# A nanobody against a Glycomyces tail specific protease domain-containing protein

This site on a tail specific protease domain-containing protein from Glycomyces posed a mixed chemical problem. A strand offered backbone hydrogen bonds and a charged glutamate among hydrophobic side chains, while a nearby helix ran into a lysine-rich loop. Every structure and binding effect described here was predicted by computation, not measured.

Target sequence: MAETEDQLLGEFQRGPAIFTVFQTAKDPNVIRVDCRDNGGGPNPAATFLEGIGEPPYWHGAWNRDRWCPWIVAETRKVVKKPH

Starting nanobody: EVQLVESGGGLVQPGGSLRLSCAASGRTASRYSLAWFRQAPGQEREFVAGILRLSGYTLYADSVRGRFTNSRDNSKNTLYLQMNSLRAEDTAVYYCAATSSGVVRGLTDADGLDYWGQGTLVTVSS

Computed backbone of the complex, before any changes:
């Protein structure tokens, strides 16, 4: 019960789009990135199924978005330890 | 750059309530995530509650969850902490603090905060 919620790790922004990074409660190796913008959300953008060192699964049209490498880099900054 | 001024501290009996305010000023005040920390004598500063700038998501230390409510009035750049069901162990100087980081650990770890207010004393005593 106490671990039924995904853990917010951080957030970042591209213009009106706000990306929110969670570590899932079910599997701590899984990192989910949601996106919310003026048109709605949050909706899934990326899911890192095998840790942040591996490419994520991209949801829907995100797999063609020119910002994909930047989203990966920003997500890794949010997840990385400061040391 | 941002300046933070806390107010609302005082003496209250156990079970009582207080509302703390943190006025954030400066041209870039809206660019910061804000947090409340507290420090009891002989202790390190401890995260109490926070609000992320972009999403508005709120965070609470386990010790205050369900008793304290953190909120932000963006029109006044003011952070509030409503403290209910106060206990003796809540006695501390309460600080408002700010960071531009979007990383939760940068908000919940005192080392991640860039700007600090002067503090306001809360004493919970029978």
């Amino acid at each position: 019960m106490a671990e039924t919620e995904d853990q917010l790790l951080g957030e970042f922004q591209r213009g009106p789009a706000i990306f929110t990074v969670f570590q899932t409660a079910k599997d701590p190796n899984v990192i989910r990135v949601d996106c919310r913008d003026n048109g709605g959300g949050p909706n899934p953008a990326a899911t890192f199924l095998e840790g942040i060192g591996e490419p994520p699964y991209w949801h829907g049209a995100w797999n063609r978005d020119r910002w994909c490498p930047w989203i990966v880099a920003e997500t890794r900054k949010v997840v990385k330890k400061p040391h | 750059e941002v300046q933070l001024v806390e107010s609302g501290g005082g003496l209250v009996q156990p079970g009582g309530s207080l509302r703390l305010s943190c006025a954030a000023s400066g041209r870039t005040a809206s660019r910061y995530s804000l947090a409340w920390f507290r420090q009891a004598p002989g202790q390190e500063r401890e995260f109490v509650a926070g609000i992320l700038r972009l999403s508005g998501y709120t965070l609470y230390a386990d010790s205050v969850r369900g008793r304290f409510t953190n909120s932000r009035d963006n029109s006044k750049n003011t952070l509030y902490l409503q403290m209910n069901s106060l206990r003796a162990e809540d006695t501390a100087v309460y600080y408002c603090a700010a960071t531009s980081s979007g990383v939760v650990r940068g908000l919940t770890d005192a080392d991640g905060l860039d700007y600090w207010g002067q503090g306001t004393l809360v004493t919970v005593s029978s």

Numbering is sequential along each chain, without an antibody scheme. Each round modified the working design, the best binder so far.

## CDR1 and the CDR2 loop

Round 1 made p.Thr28Asp in CDR1, where threonine had no lasting target contact. When it was introduced, predicted binding held about steady, and the starting design stayed. Aspartate made no lasting contact either, which probably explains the indifference.

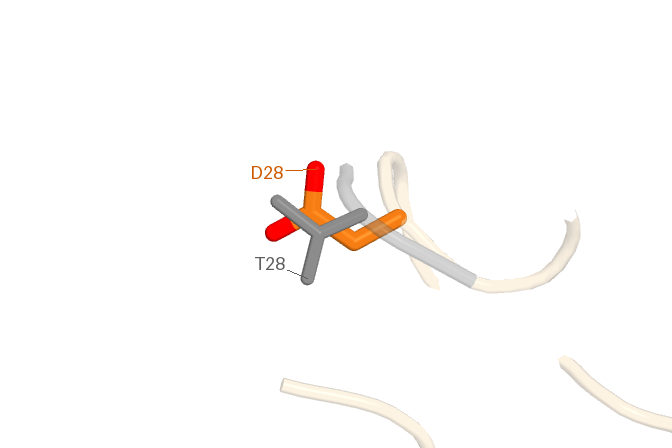
The p.Thr28Asp site, with the old side chain gray and the new orange; target residues, blue in other close-ups, are too distant to appear. These views use one predicted model apiece and draw its polar contacts as dashes; the text goes by what most predictions agree on, which may be fewer bonds.

Round 2 combined p.Leu52Arg, p.Leu54Tyr and p.Arg105Asp. Leu52 had rested against target Leu8 and Glu11, and Arg105 against target Lys81. Leu54 had touched target Glu11, Phe12, Gln13 and Ile18, its backbone hydrogen-bonding to Glu11. Following these substitutions, the modelled complex was far less stable. The binder could not be placed reliably, so the cause remained unresolved.

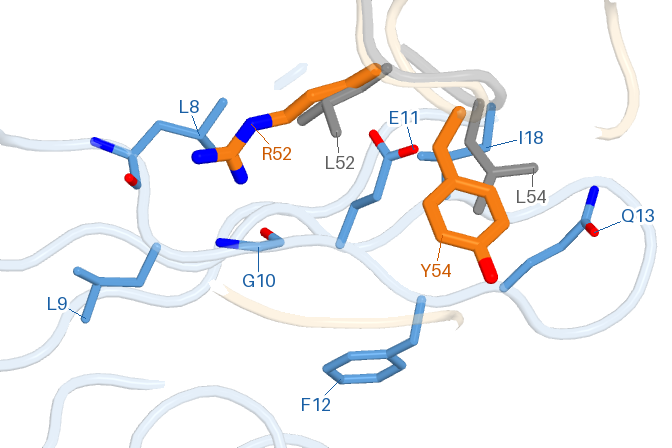
Substitutions p.Leu54Tyr and p.Leu52Arg, laid onto the earlier pose beside target Leu8, Glu11 and Ile18.

Round 3 introduced p.Arg53Gly, p.Thr58Tyr and p.Arg105Trp. Arg53 had grazed target Glu11 and Gln13, Thr58 had no regular partner, and Arg105 lay against target Lys81. Computed binding was tighter, and all three entered the working design. Gly53 hydrogen-bonded through its backbone to target Glu11, Leu52 gained target Gly10, and Tyr58 stayed unengaged. Trp105 hydrogen-bonded to the backbone of target Val78 and covered Lys80, Lys81 and Pro82. An indole plausibly suits lysine methylenes and a proline ring, although no substitution was isolated.

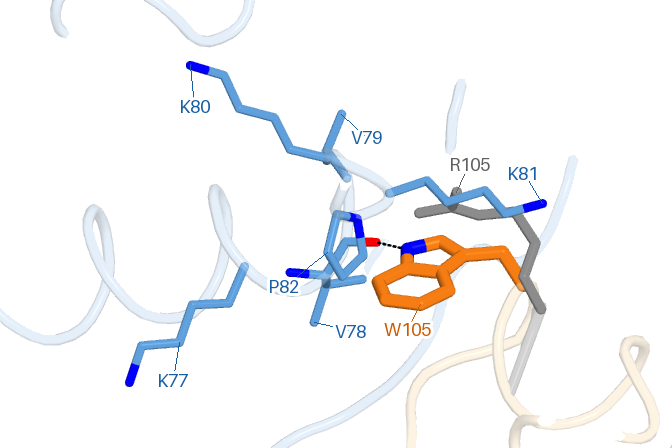
Substitution p.Arg105Trp beside target Lys77 through Pro82.

Round 4 tried p.Ser33Gly, p.Leu54Pro and p.Tyr57Arg. Ser33 had brushed target Glu11, Leu54 occupied the patch around target Phe12, and Tyr57 leaned on target Leu8. This combination greatly worsened predicted binding. No dependable pose emerged. Proline lacks an amide hydrogen and may have broken the backbone bond to target Glu11.

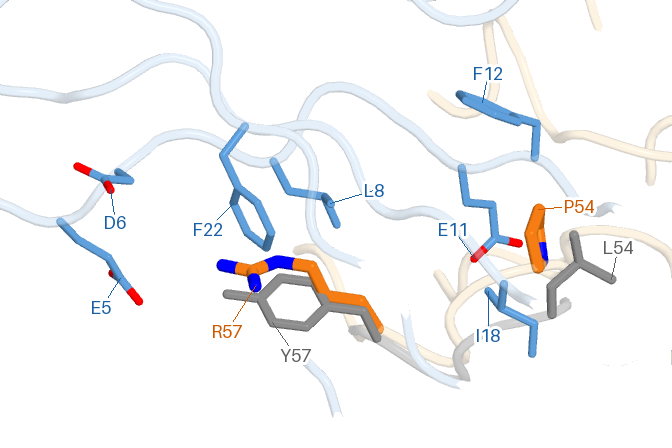
Substitutions p.Leu54Pro and p.Tyr57Arg, laid onto the earlier pose near target Leu8, Glu11 and Phe22.

Round 5 paired p.Gly53Arg, at the glycine bonded to target Glu11, with p.Asp109Arg, at a CDR3 position lacking persistent contacts. The predicted effect on binding was unfavorable. Arg53 kept the backbone bond, Arg109 grazed target Pro82, and Trp105 gained a hydrogen bond to the backbone of target Lys80. These contacts did not explain the decline.

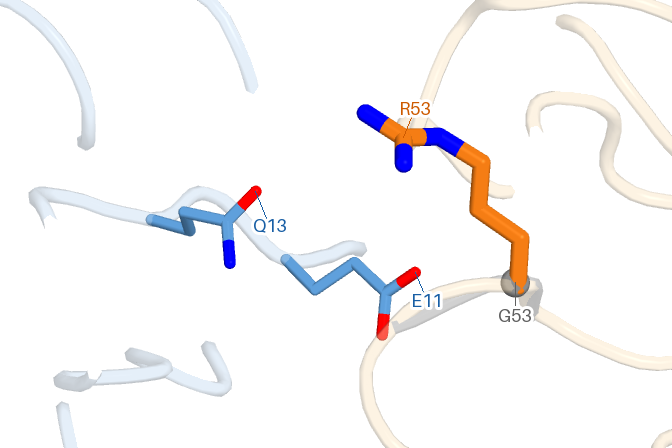
Substitution p.Gly53Arg with target Glu11 and Gln13.

## CDR3 and the target strand

Round 6 brought together p.Leu54Pro, p.Val103Arg and p.Val104Ile. Leu54 had bonded to target Glu11, and Val103 touched target Val78. Val104 lay against target Leu8 and Leu9, pairing backbones with the latter. The substitutions were predicted to make the nanobody bind far worse. Its placement was uncertain; the proline was again suspect, as was a charge beside hydrophobic target Val78.

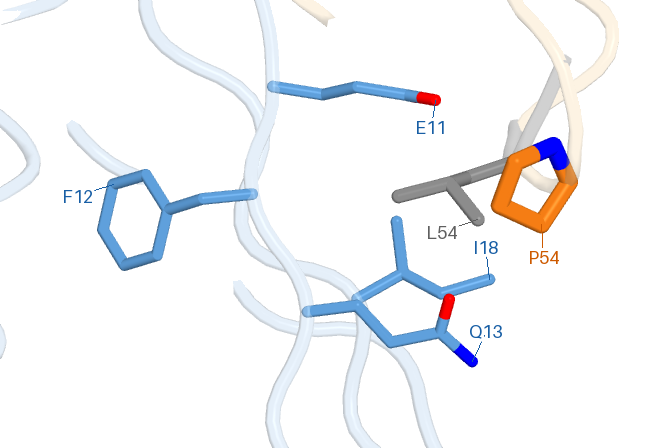
Substitution p.Leu54Pro with target Glu11, Phe12, Gln13 and Ile18.

Round 7 made p.Ser100Thr and p.Val103Ile. Ser100 had no stable target contact, while Val103 met target Val78. When the pair was introduced, predicted binding improved, and both were carried forward. Thr100 remained unengaged, but Ile103 reached target Lys77 as well as Val78. Its extra carbon may have improved packing against the helix, though the substitutions were not separated.

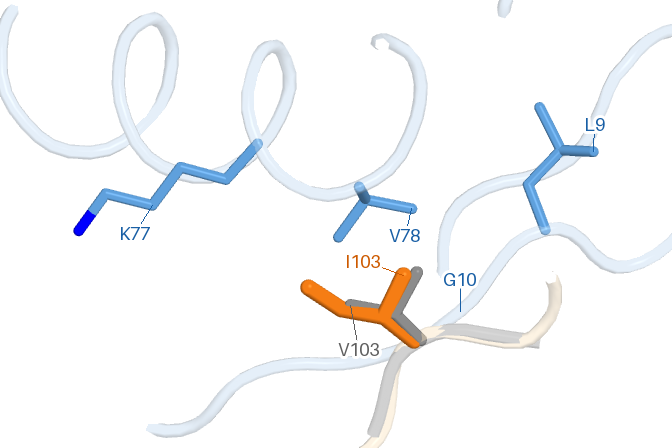
Substitution p.Val103Ile with target Leu9, Gly10, Lys77 and Val78.

Round 8 combined p.Leu59Ile and p.Gly102Asn. Leu59 had rested on target Leu8, and Gly102 paired backbones with target Glu11. Following the change, the modelled complex was much less stable. Ile59 only skimmed target Leu8. Asn102 kept the pairing and pressed against target Glu11, which lost its bond from binder Gly53. Crowding of the glutamate or poorer hydrophobic packing could have been responsible.

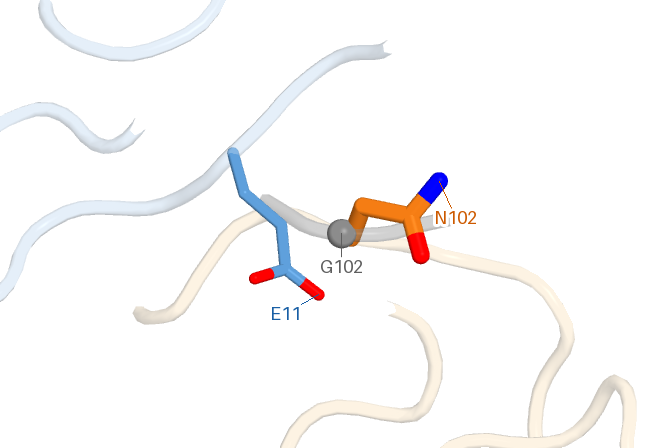
Substitution p.Gly102Asn beside target Glu11.

## Around target Glu11

Round 9 introduced p.Ser33Lys and p.Leu52Tyr. Ser33 had lightly touched target Glu11, and Leu52 fitted against target Leu8, Gly10 and Glu11. Computed binding was far weaker. No reliable arrangement was found, so overcrowding by the larger side chains was only a possibility.

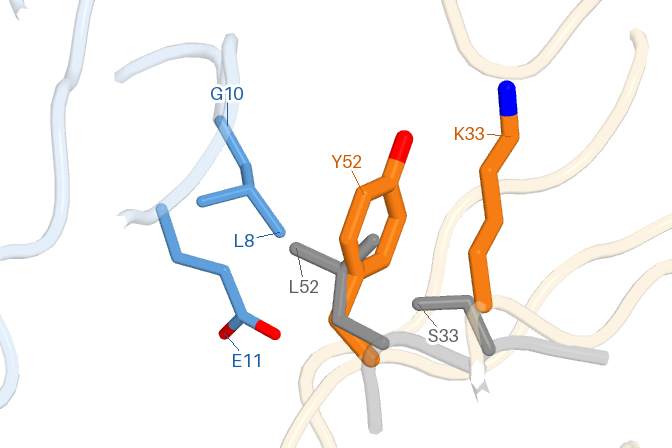
Substitutions p.Leu52Tyr and p.Ser33Lys, laid onto the earlier pose beside target Leu8, Gly10 and Glu11.

Round 10 tried p.Leu54Asn and p.Ile103Phe. Leu54 had contacted target Glu11 through Gln13 and Ile18, and Ile103 target Lys77 and Val78. This pair sharply worsened predicted binding. Phe103 kept both helix partners. Asn54 hydrogen-bonded to target Glu11, Gln13 and Arg36 and still touched Ile18, but lost Phe12, while binder Gly53 lost its bond. The added polar contacts may not have repaid the cost of shedding water and giving up hydrophobic packing.

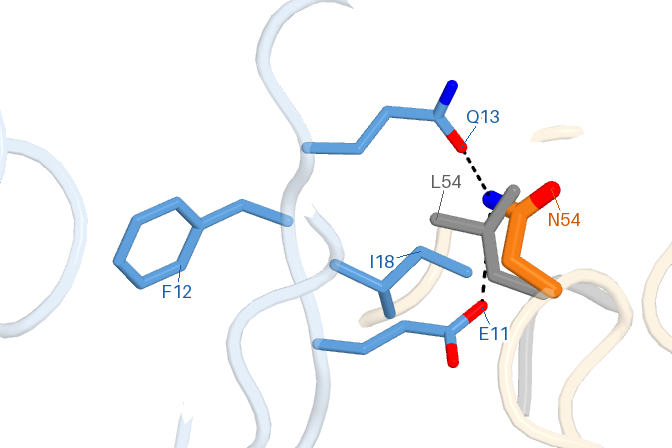
Substitution p.Leu54Asn with target Glu11, Phe12, Gln13 and Ile18.

## The target's lysine-rich loop

Round 11 paired p.Gly53Trp with p.Trp105Arg. Gly53 had bonded to target Glu11, while Trp105 bonded to target Val78 and covered Lys80 through Pro82. The prediction for binding was unfavorable. Both bonds disappeared: Trp53 merely brushed target Glu11, and Arg105 target Lys80. Binder Leu54 gained a backbone bond to target Arg36 but left Phe12. Either substitution could have loosened the fit.

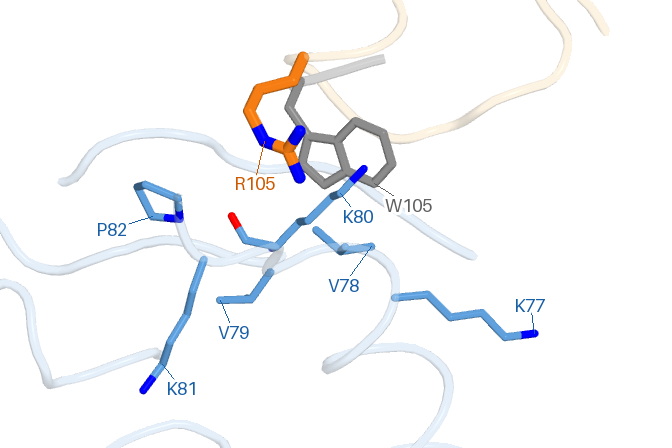
Substitution p.Trp105Arg beside target Lys77 through Pro82.

Round 12 made p.Gly102Asn, at the backbone pairing with target Glu11, and p.Trp105Tyr, at the ring covering the target loop. Together they were predicted to make the nanobody bind far worse. Asn102 again kept the pairing and pressed on target Glu11, and binder Ser55 gained a backbone bond to target Arg36. Tyr105 held no lasting contact, suggesting that aromatic character alone was insufficient, though Asn102 may have contributed.

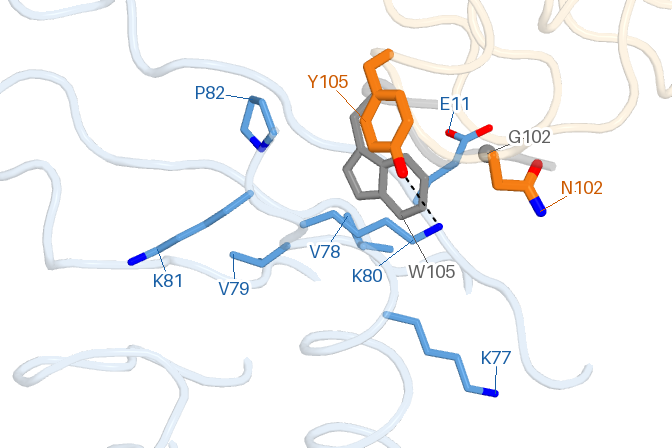
Substitutions p.Trp105Tyr and p.Gly102Asn with target Glu11 and Lys77 through Pro82.

## The surfaces at target Leu8 and Val78

Round 13 combined p.Leu52Gly and p.Tyr58Thr. Leu52 had touched target Leu8, Gly10 and Glu11, whereas Tyr58 had no regular partner. When these entered, predicted binding declined steeply. The pose was unresolved, but losing the leucine's packing seemed the likelier cause.

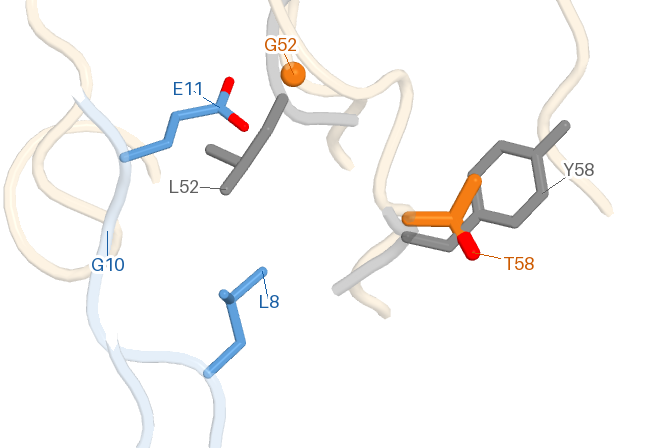
Substitutions p.Leu52Gly and p.Tyr58Thr with target Leu8, Gly10 and Glu11.

Round 14 tested p.Ile103Leu alone, where isoleucine had met target Lys77 and Val78. Following it, the modelled complex was less stable. Leu103 retained only target Val78. Because the side chains are isomers, branching near the backbone probably mattered more than size.

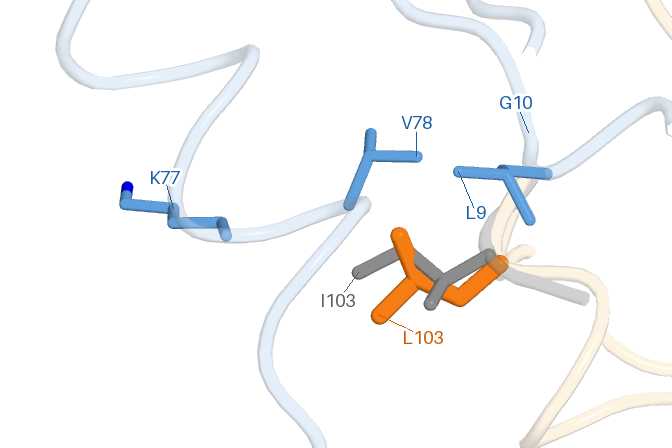
Substitution p.Ile103Leu with target Leu9, Gly10, Lys77 and Val78.

Round 15 introduced p.Leu52Tyr, p.Gly53Ser and p.Tyr57Ser. Leu52 had lain along the target strand, Gly53 bonded to target Glu11, and Tyr57 by now touched target Leu8, Thr20 and Phe22. Computed binding was much weaker. Without a trustworthy pose, excess bulk at binder position 52 and lost packing at 57 remained conjectures.

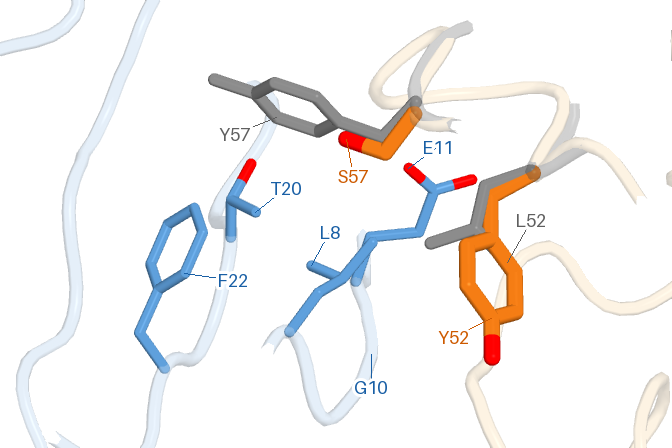
Substitutions p.Leu52Tyr and p.Tyr57Ser, laid onto the earlier pose near target Leu8, Glu11, Thr20 and Phe22.

Round 16 made p.Leu59Phe, where leucine had rested on target Leu8. This substitution improved predicted binding and was kept. Phe59 had the same partner, so the gain may reflect fuller coverage of that leucine by a broad ring.

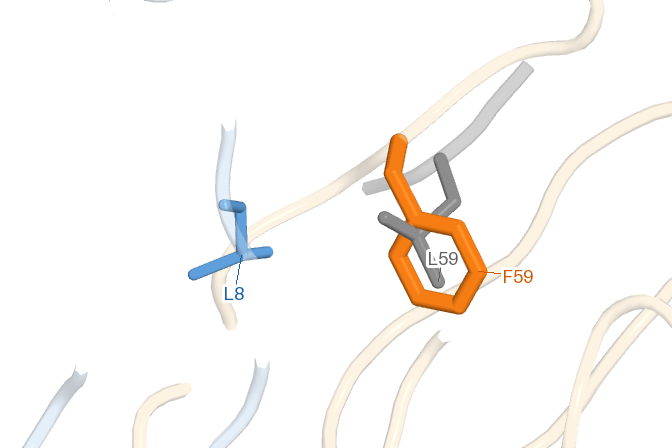
Substitution p.Leu59Phe beside target Leu8.

## The whole interface

The best design carried p.Arg53Gly, p.Thr58Tyr, p.Leu59Phe, p.Ser100Thr, p.Val103Ile and p.Arg105Trp. It was predicted to bind far better than the start, with a confidently modelled interface, although Ile103 now touched only target Val78.

Final sequence: EVQLVESGGGLVQPGGSLRLSCAASGRTASRYSLAWFRQAPGQEREFVAGILGLSGYYFYADSVRGRFTNSRDNSKNTLYLQMNSLRAEDTAVYYCAATTSGIVWGLTDADGLDYWGQGTLVTVSS

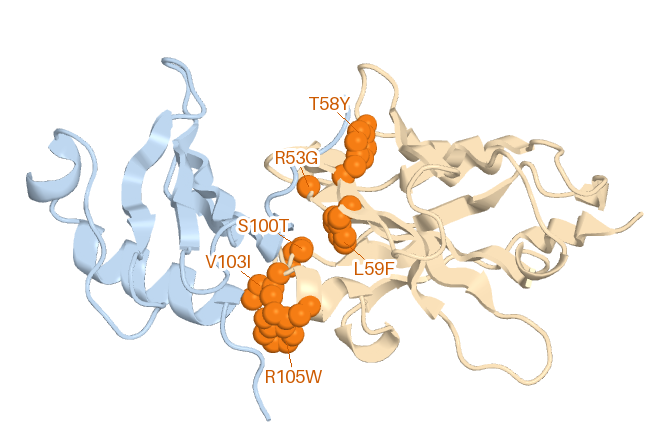
The final complex, with the target pale blue, the binder pale orange and side chains differing from the start as orange spheres.

The predictions favored a binder that held target Glu11 through the backbones of Gly53, Leu54, Ser55 and Gly102 and the Ser55 hydroxyl, while Val104 paired with target Leu9. Around these bonds they favored hydrophobic packing: leucines at binder positions 52 and 54, and aromatic Tyr57 and Phe59 over target Leu8. Beta-branched Ile103 suited the target helix, and Trp105 the adjoining loop. Binder positions 28, 58 and 100 made no lasting contact.

The predictions disfavored leucine at binder position 103. They also disfavored variants that replaced Leu52, Leu54, Tyr57 or Trp105, or added side chains at Gly53 or Gly102, although those warnings all came from combined substitutions.